# Nanobody design review: Tail terminator

Target, Tail terminator: MFAYHAQVVRDWLDENMPVRVSTDVPKTRPAQLITIDSAPISSGYSGAKARVLARRRLIIYSWGANELDAYNLIEQTREWLLKLPGKGRGVHAVDIAGEPARRDDIESETRRFVMTVDVVMRSNP

Starting nanobody, numbered sequentially along the chain: QLQLVESGGGLVQAGGSMRLSCAASRNIRNDAVGWHRQAPGKQRELVAKIDDVESDYADSVKGRFTISRDNTKNTVYLQMNSLKVEDTAVYYCAAWESSEGRFYWGQGTQVTVSS

Predicted complex (target, then binder):
Amino acid sequence: MFAYHAQVVRDWLDENMPVRVSTDVPKTRPAQLITIDSAPISSGYSGAKARVLARRRLIIYSWGANELDAYNLIEQTREWLLKLPGKGRGVHAVDIAGEPARRDDIESETRRFVMTVDVVMRSNP
Amino acid sequence: QLQLVESGGGLVQAGGSMRLSCAASRNIRNDAVGWHRQAPGKQRELVAKIDDVESDYADSVKGRFTISRDNTKNTVYLQMNSLKVEDTAVYYCAAWESSEGRFYWGQGTQVTVSS
């Protein structure tokens, strides 16, 4: 009924950016990377709308060698995500639920930014 | 400003081989670089990409195409083997310049595969 939102977003970003896009953090991490994680969402549709629309949440990280690189990457990712609706991928709308914020990786001390994105999925015909 | 210039395109028979080059105006060893193609009437699609760790390929070209780079020449290559008529397209090199937050694109090089 509904396409897997994390895969749809991964494929969209991967097709449009040279940067590696993954749903996992690889063991050998490239200097520039986008990772996508699914998160639960407490607000959705009810009644007749829930048959045709679903709201899904993604947590997206950009990883960079330094703060500016990671920031520039998450901002470019944001711009591409806002272009996703209406491209025939089952995405009706994209909402930036949490704007990019710095969230360094404690263990590796790697510079990261995080953004929370809600996607409104439309059911397959 | 980063400049990318593609070369090596032309006419080739199906089953043949061709190597494209993407020359950069500066060192791109830390940049993520990709090859894209656009056939007439079709959307531009990613063909291959390379970063500082590994390379990756579209399913349609896996096993036939190889992306590589020579950092001493600031150049990224696309080796295309076992070419098919479906590979006919304009091929573009693209790089993500992280410190400027910008994509840079080459002007493209035409590849025509004849049967």

All structures and binding outcomes here are computed predictions, and none has been checked by experiment.

## Design 1: p.Asp52Phe/p.Trp96Met/p.Ser99Ile

The combination p.Asp52Phe/p.Trp96Met/p.Ser99Ile gives a large predicted loss, so the starting nanobody remains the current lead. In that lead, binder Asp52 in CDR2 rests against target Pro30 and Ala31 and hydrogen-bonds to the Ala31 backbone. In CDR3, Trp96 lies across target Pro18, Val19, Asn72, Leu73 and Gln76, while the Ser99 backbone bonds to target Asn72. The variant cannot be placed reliably on the target, and no single mutation can be blamed.

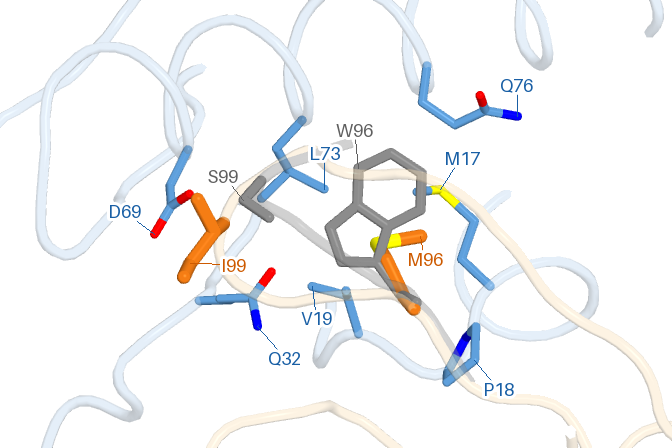
Mutations p.Trp96Met/p.Ser99Ile are laid onto the lead's pose near target Pro18, Val19, Gln32 and Leu73, with old side chains gray, new ones orange and target residues blue. The close-ups each come from a single predicted structure, whose polar contacts are dashed; the text goes by what most predictions agree on, which may be fewer bonds.

## Design 2: p.Trp96Ser

With p.Trp96Ser alone, the nanobody is expected to be a much weaker binder, and the lead stands. Serine removes the broad indole ring that covers the target around Val19 and Leu73 and hydrogen-bonds to target Gln32. No dependable binding pose emerges, which suggests that this particular sequence background relies on the ring to seat CDR3.

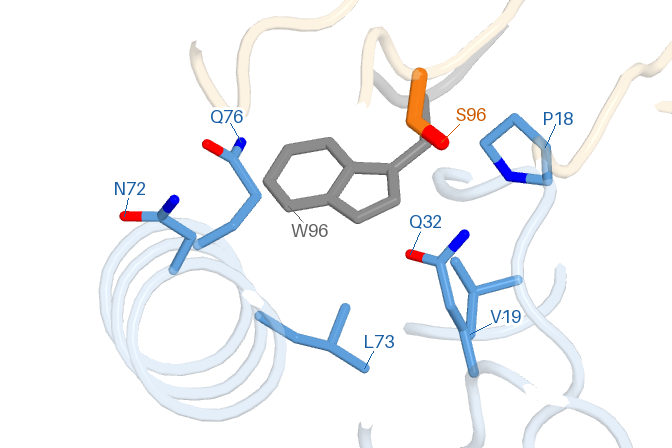
Mutation p.Trp96Ser is laid onto the lead's pose among target Pro18, Val19, Gln32, Asn72, Leu73 and Gln76.

## Design 3: p.Lys49Glu

The charge reversal p.Lys49Glu comes out far behind in the prediction and is dropped. Binder Lys49 in CDR2 forms a salt bridge with target Asp14, hydrogen-bonds to the backbone of target Asp14, Met17 and Val19, and lies against Pro18. Glutamate cannot donate hydrogen bonds to backbone carbonyls and would bring negative charge toward Asp14. Both effects probably contribute to the variant's lack of a settled pose.

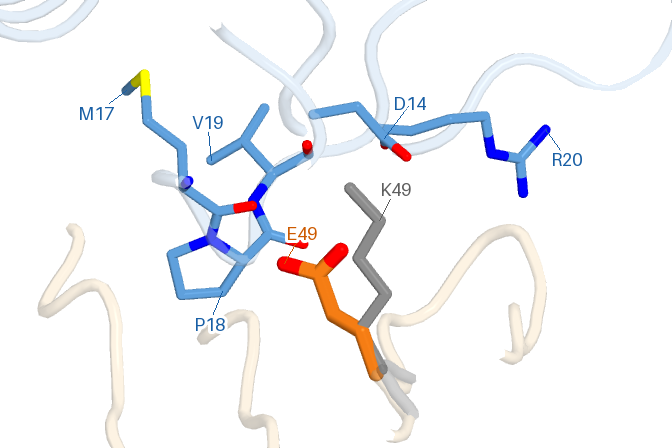
Mutation p.Lys49Glu is overlaid on the lead's pose beside target Asp14, Met17, Pro18 and Val19.

## Design 4: p.Val53Gln/p.Phe103Arg

A large predicted loss follows from p.Val53Gln/p.Phe103Arg, and neither mutation is kept. Binder Val53 in CDR2 sits against target Thr28 and Pro30, and Phe103 in CDR3 meets target Met17, Pro18 and Gln76. Both nonpolar side chains become flexible, polar ones, which plausibly suit these proline-containing surfaces less well. The variant's placement is uncertain, and the two effects cannot be separated.

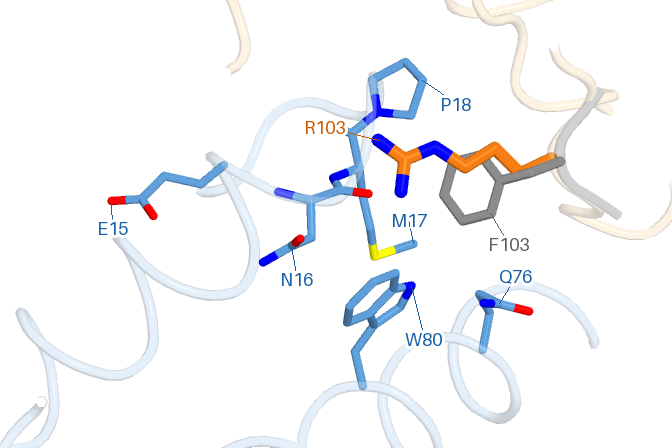
Mutation p.Phe103Arg is overlaid on the lead's pose near target Met17, Pro18, Gln76 and Trp80.

## Design 5: p.Val53Phe/p.Ser98Thr

The pair p.Val53Phe/p.Ser98Thr falls far behind the current lead in the prediction and is set aside. Phenylalanine adds a large ring where binder Val53 meets target Thr28 and Pro30. Threonine adds a branch to CDR3 where Ser98 hydrogen-bonds to target Asp69 and, through its backbone, to target Asn72. Crowding at either site is possible, but there is no trustworthy pose to show it.

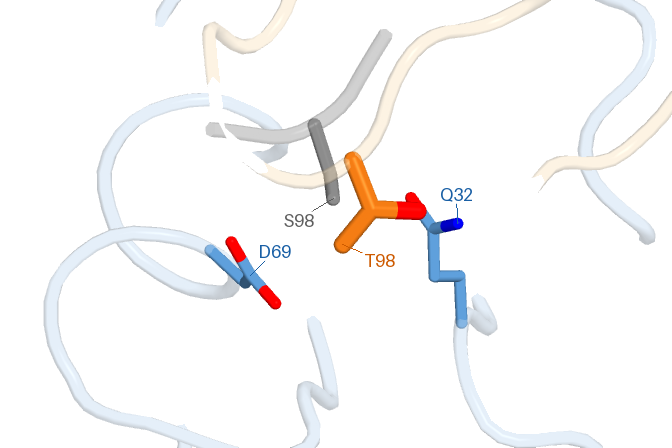
Mutation p.Ser98Thr is laid onto the lead's pose next to target Gln32 and Asp69.

## Design 6: p.Asp52Ser

Predicted binding is essentially unchanged by p.Asp52Ser, and the lead keeps Asp52. The shorter serine only grazes target Pro30 and Ala31 and lacks the hydrogen bond to the Ala31 backbone. CDR3 contacts also shift. Binder Trp96 leaves target Pro18 and adds contacts with target Gln32 and Asp69, binder Ser98 releases Asp69, and the binder's Gly101 backbone bonds to target Asn72. Either the Asp52 contacts matter little or these shifts offset their loss.

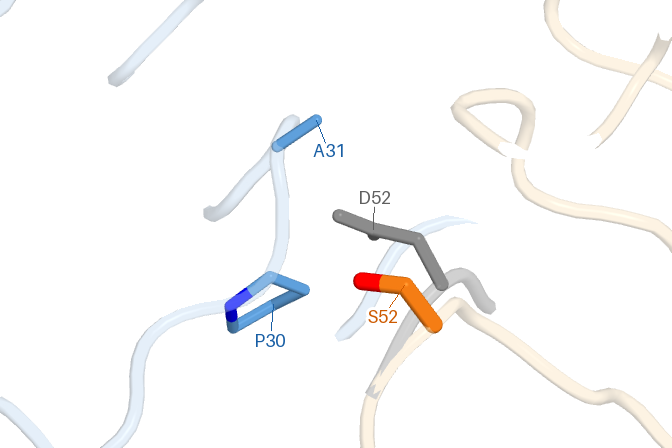
Mutation p.Asp52Ser is shown with target Pro30 and Ala31.

## Design 7: p.Tyr57Asp

The mutation p.Tyr57Asp brings a predicted gain, and this design becomes the current lead. Neither tyrosine nor aspartate at this CDR2 position makes a lasting contact with the target. The only contact change is that binder Trp96 no longer rests on target Pro18, so the contacts do not explain the gain.

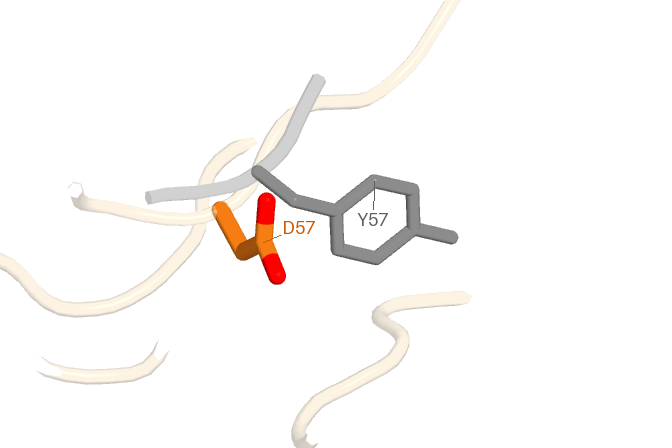
Mutation p.Tyr57Asp is shown with no target residue near enough to draw.

## Design 8: p.Asp31Ser/p.Trp96Ser/p.Glu97Asp

Carrying p.Asp31Ser/p.Trp96Ser/p.Glu97Asp, the nanobody is expected to be a stronger binder, and all three mutations join Asp57 in the current lead. Binder Ser96 still hydrogen-bonds to target Gln32 but gives up the ring's packing against target Val19, Asn72, Leu73 and Gln76. Before and after, binder position 31 only brushes Gln32 and position 97 has no stable contact.

CDR1 picks up contacts, with binder Asn30 meeting target Ala31 and the binder's Ala32 backbone bonding to target Gln32. Binder Ser98 loses its hydrogen bonds to target Asp69 and Asn72. Since p.Trp96Ser alone gives a large predicted loss in design 2, its effect appears to depend on context. The accompanying mutations, or Asp57, may let the loops settle without the ring.

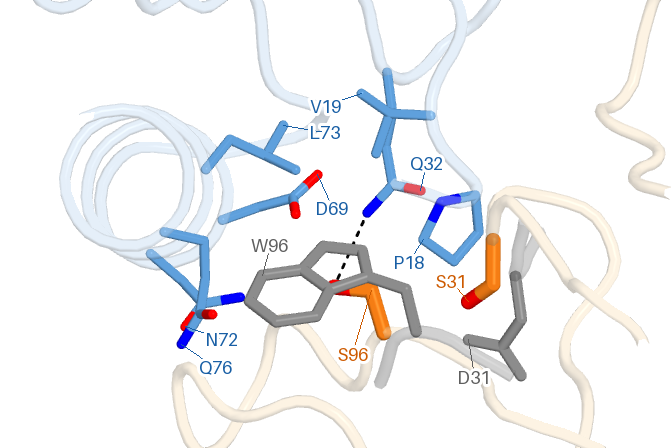
Mutations p.Asp31Ser/p.Trp96Ser are shown with target Val19, Gln32, Asp69, Asn72 and Leu73.

## Design 9: p.Asp56Lys/p.Arg102Gly

The pair p.Asp56Lys/p.Arg102Gly comes out ahead in the prediction, and both mutations pass into the current lead. Binder Asp56 in CDR2 holds a negative charge close to target Asp14, whereas Lys56 forms a salt bridge with it. Position 102 in CDR3 makes only marginal contact with target Asn72 as either arginine or glycine. Turning repulsion into attraction is a plausible explanation, although neither mutation is tested alone.

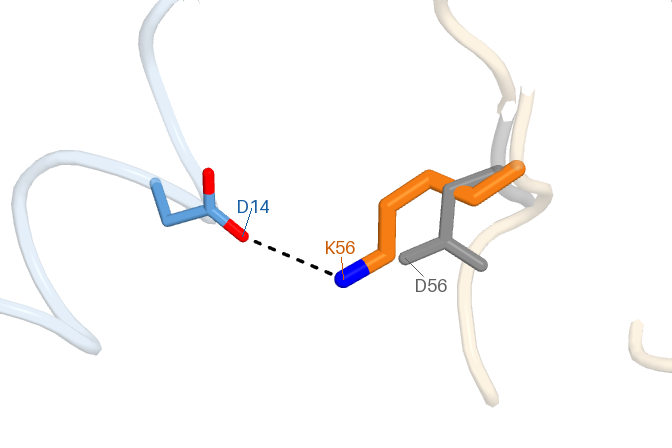
Mutation p.Asp56Lys is shown beside target Asp14.

## Design 10: p.Ala32Phe/p.Glu54Asp

For p.Ala32Phe/p.Glu54Asp the result is a large predicted loss, and the lead is retained. Binder Phe32 in CDR1 keeps alanine's contacts with target Pro18 and Val19 and reaches target Gln32 and Leu73, but its backbone bond to Gln32 disappears, as does that of binder Ser96. In CDR2, the shorter Asp54 hardly reaches target Arg20, and binder positions 51 and 54 both lose their salt bridges to it. Framework Leu46 shifts from target Glu15 to Pro18. The extra packing apparently cannot make up for the lost polar contacts.

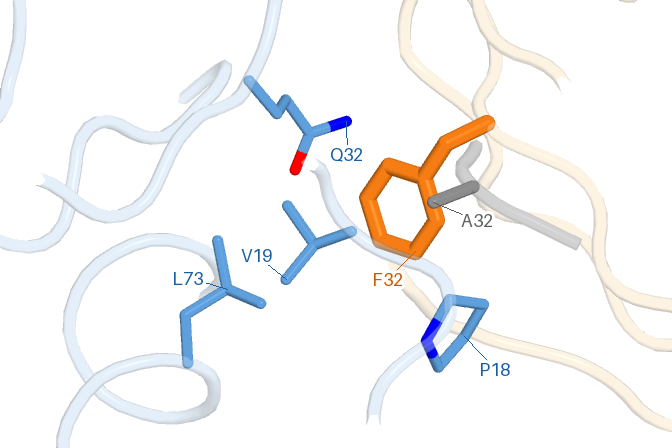
Mutation p.Ala32Phe is shown among target Pro18, Val19, Gln32 and Leu73.

## Design 11: p.Val53Ile/p.Phe103Ser

The variant p.Val53Ile/p.Phe103Ser is expected to be a weaker binder and is not carried forward. Binder Ile53 meets target Thr28 and Pro30 as valine does, but Ser103 loses the aromatic contact with target Pro18 and Gln76. Binder Ala32, Ser96 and Ser98 lose contacts with target Gln32, and binder Asp97 approaches the like-charged target Asp69, although new backbone bonds form to Gln32 and Gln76. The missing ring may unsettle CDR3, but a cost from isoleucine cannot be excluded.

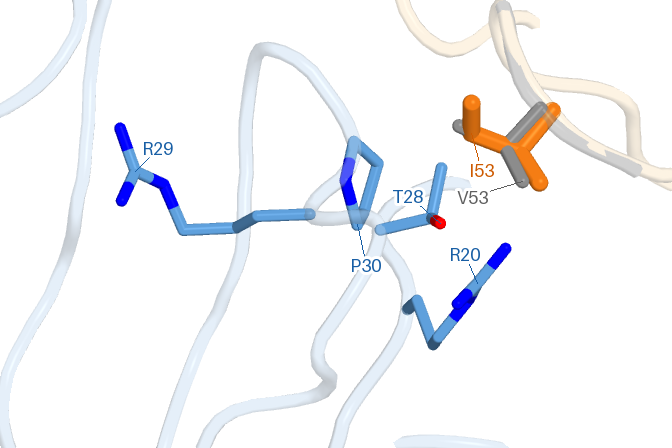
Mutation p.Val53Ile is shown with target Arg20, Thr28, Arg29 and Pro30.

## Design 12: p.Glu54Gln

With p.Glu54Gln, the design comes out about level in the prediction, and Glu54 stays. Glutamine has the same reach as glutamate and still lies against target Arg20, but cannot form the salt bridge. This suggests that charge at binder position 54 is dispensable while the packing remains.

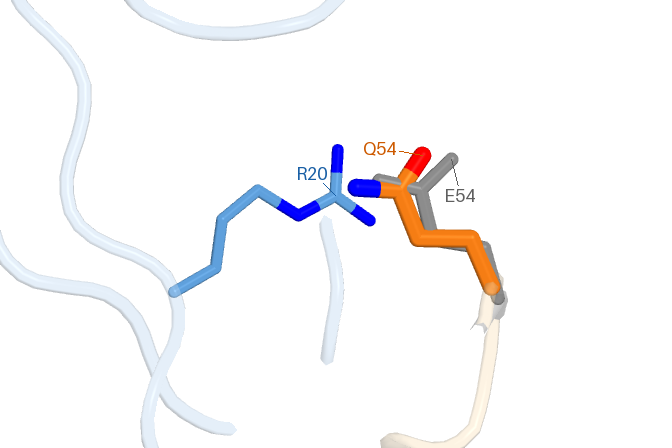
Mutation p.Glu54Gln is shown beside target Arg20.

## Design 13: p.Gly102Ala

Making p.Gly102Ala yields a predicted loss, so the lead keeps glycine. Both residues only skim target Asn72, leaving the result unexplained by contacts. Glycine may permit a CDR3 backbone shape that is harder to adopt with a side chain, which would also fit its replacement of arginine in design 9.

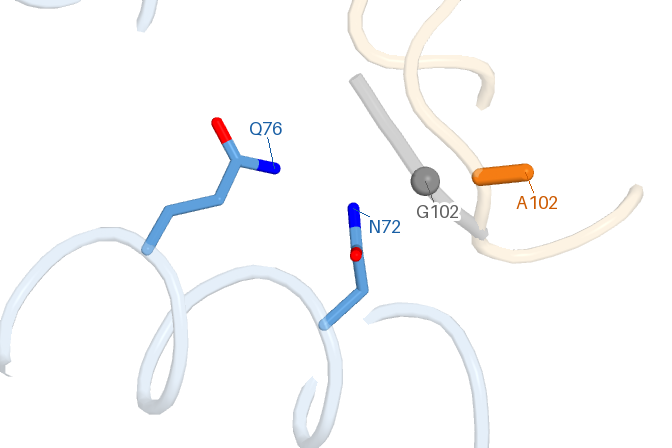
Mutation p.Gly102Ala is shown near target Asn72 and Gln76.

## Design 14: p.Ala32Trp/p.Phe103His

The design with p.Ala32Trp/p.Phe103His is expected to be a far weaker binder and is dropped. Tryptophan puts a very large side chain where binder Ala32 fits against target Pro18 and Val19. Histidine offers a smaller, more polar ring where binder Phe103 meets target Pro18 and Gln76. No reliable pose is found, so disrupted packing around Pro18 remains an inference.

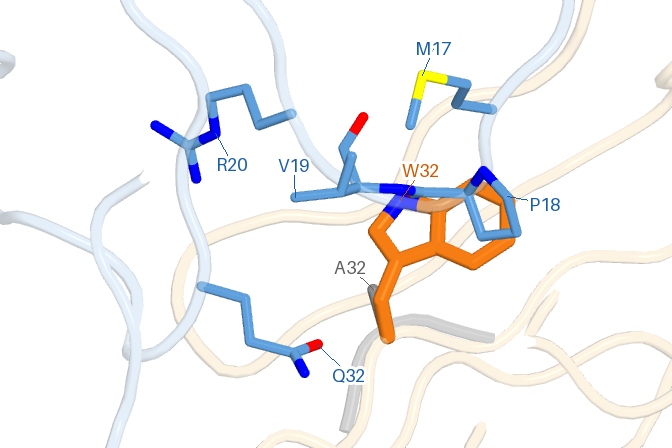
Mutation p.Ala32Trp is laid onto the lead's pose near target Pro18, Val19 and Gln32.

## Design 15: p.Ser31Lys

The mutation p.Ser31Lys comes out behind in the prediction, and Ser31 is kept. Serine at this CDR1 position lightly touches target Gln32, and lysine adds only a glancing contact with target Asp69, without a salt bridge. Binder Ser98 trades its contacts with target Gln32 and Asn66 for packing on Asp69, and binder Ser96 loses its backbone bond to Gln32. The long side chain seems to disturb neighboring CDR3.

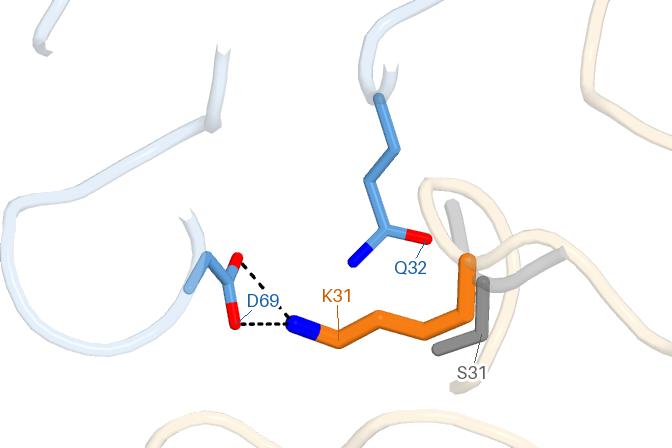
Mutation p.Ser31Lys is shown with target Gln32 and Asp69.

## Design 16: p.Asp52Met/p.Asp97Ser/p.Gly101Asn

Together, p.Asp52Met/p.Asp97Ser/p.Gly101Asn produce a large predicted loss, leaving the lead as it is. Binder Met52 loses aspartate's hold on target Pro30 and Ala31, and CDR1 loses contacts with target Pro18, Ala31 and Gln32. Binder positions 97 and 101, previously just brushing the target around Asp69, now hydrogen-bond to target Arg111. This points to a displaced binding pose, which cannot be traced to one mutation.

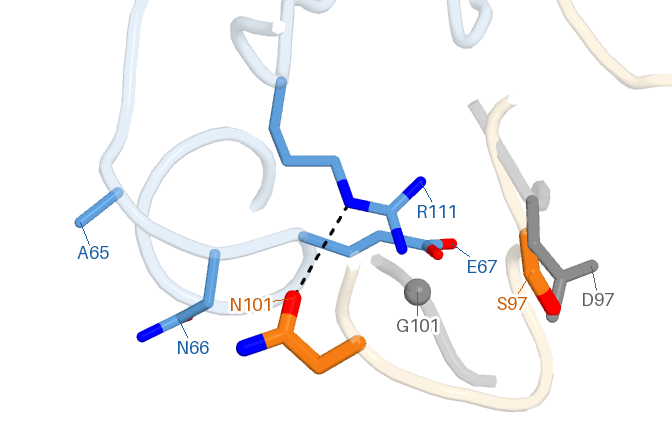
Mutations p.Asp97Ser/p.Gly101Asn are shown near target Ala65, Asn66, Glu67 and Arg111, with the lead laid onto the new pose.

## Design 17: p.Lys49Phe/p.Ala94Phe

The pair p.Lys49Phe/p.Ala94Phe lands far behind in the prediction and is discarded. Phenylalanine at binder position 49 can supply neither the salt bridge to target Asp14 nor the hydrogen bonds to the target backbone. A second ring replaces Ala94 in CDR3, which scarcely contacts target Pro18. The variant has no convincing pose, and both lost polar bonds and added bulk could contribute.

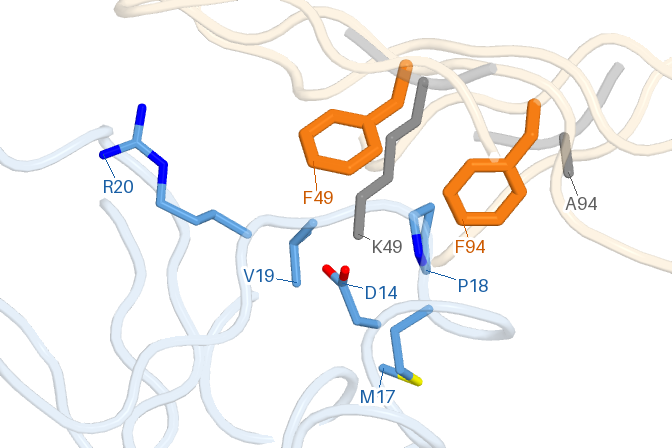
Mutations p.Lys49Phe/p.Ala94Phe are shown with target Asp14, Met17, Pro18 and Val19.

## Design 18: p.Lys49Leu

On its own, p.Lys49Leu is expected to make a much weaker binder, and the lead keeps Lys49. Leucine could in principle pack against target Pro18, but it lacks the ammonium group that engages target Asp14 and the nearby backbone. As with glutamate and phenylalanine here, no dependable pose results, suggesting that lysine's charged tip is the important feature.

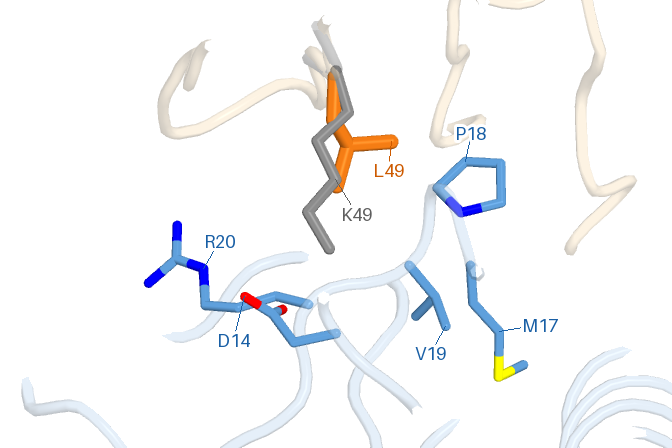
Mutation p.Lys49Leu is overlaid on the lead's pose beside target Asp14, Met17, Pro18 and Val19.

## The best design and what the predictions favor

Design 9 is the best overall, carrying p.Asp31Ser/p.Asp56Lys/p.Tyr57Asp/p.Trp96Ser/p.Glu97Asp/p.Arg102Gly. It shows a large predicted gain over the starting nanobody, and its interface is modelled with confidence.

Final sequence: QLQLVESGGGLVQAGGSMRLSCAASRNIRNSAVGWHRQAPGKQRELVAKIDDVESKDADSVKGRFTISRDNTKNTVYLQMNSLKVEDTAVYYCAASDSSEGGFYWGQGTQVTVSS

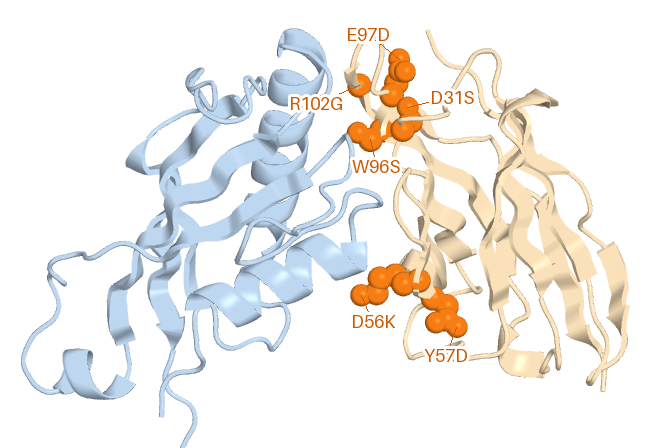
The whole final complex is shown with the target pale blue, the binder pale orange and the side chains that differ from the start as orange spheres.

The predictions most clearly favor lysine at binder position 49, where it engages target Asp14 and the backbone of Met17 and Val19. The rest of CDR2 complements nearby charges, with Lys56 facing target Asp14 and Asp51 and Glu54 facing target Arg20. Glutamine is tolerated at binder position 54, as is serine at 52.

Around the target's prolines, the favored binder has a small Ala32 and an aromatic Phe103 against Pro18, and a compact, nonpolar Val53 against Pro30, though these preferences rest on combined mutations. Target Gln32 is held by binder Ala32, Ser96 and Ser98, and target Asn66 by the backbone of binder Ser98 and Ser99. Ser96 is favored only in the background containing Ser31, Asp57 and Asp97, so these are best kept together. Binder Asp57 and Gly102 are preferred despite little or no target contact.

The predictions argue against acidic or hydrophobic replacements at binder position 49, lysine at 31 and alanine at 102. More tentatively, they disfavor large rings at 32, a negative charge at 56 and polar replacements at 103. Added contacts bring no predicted benefit in the designs that sacrifice the existing bonds to target Arg20 or Gln32.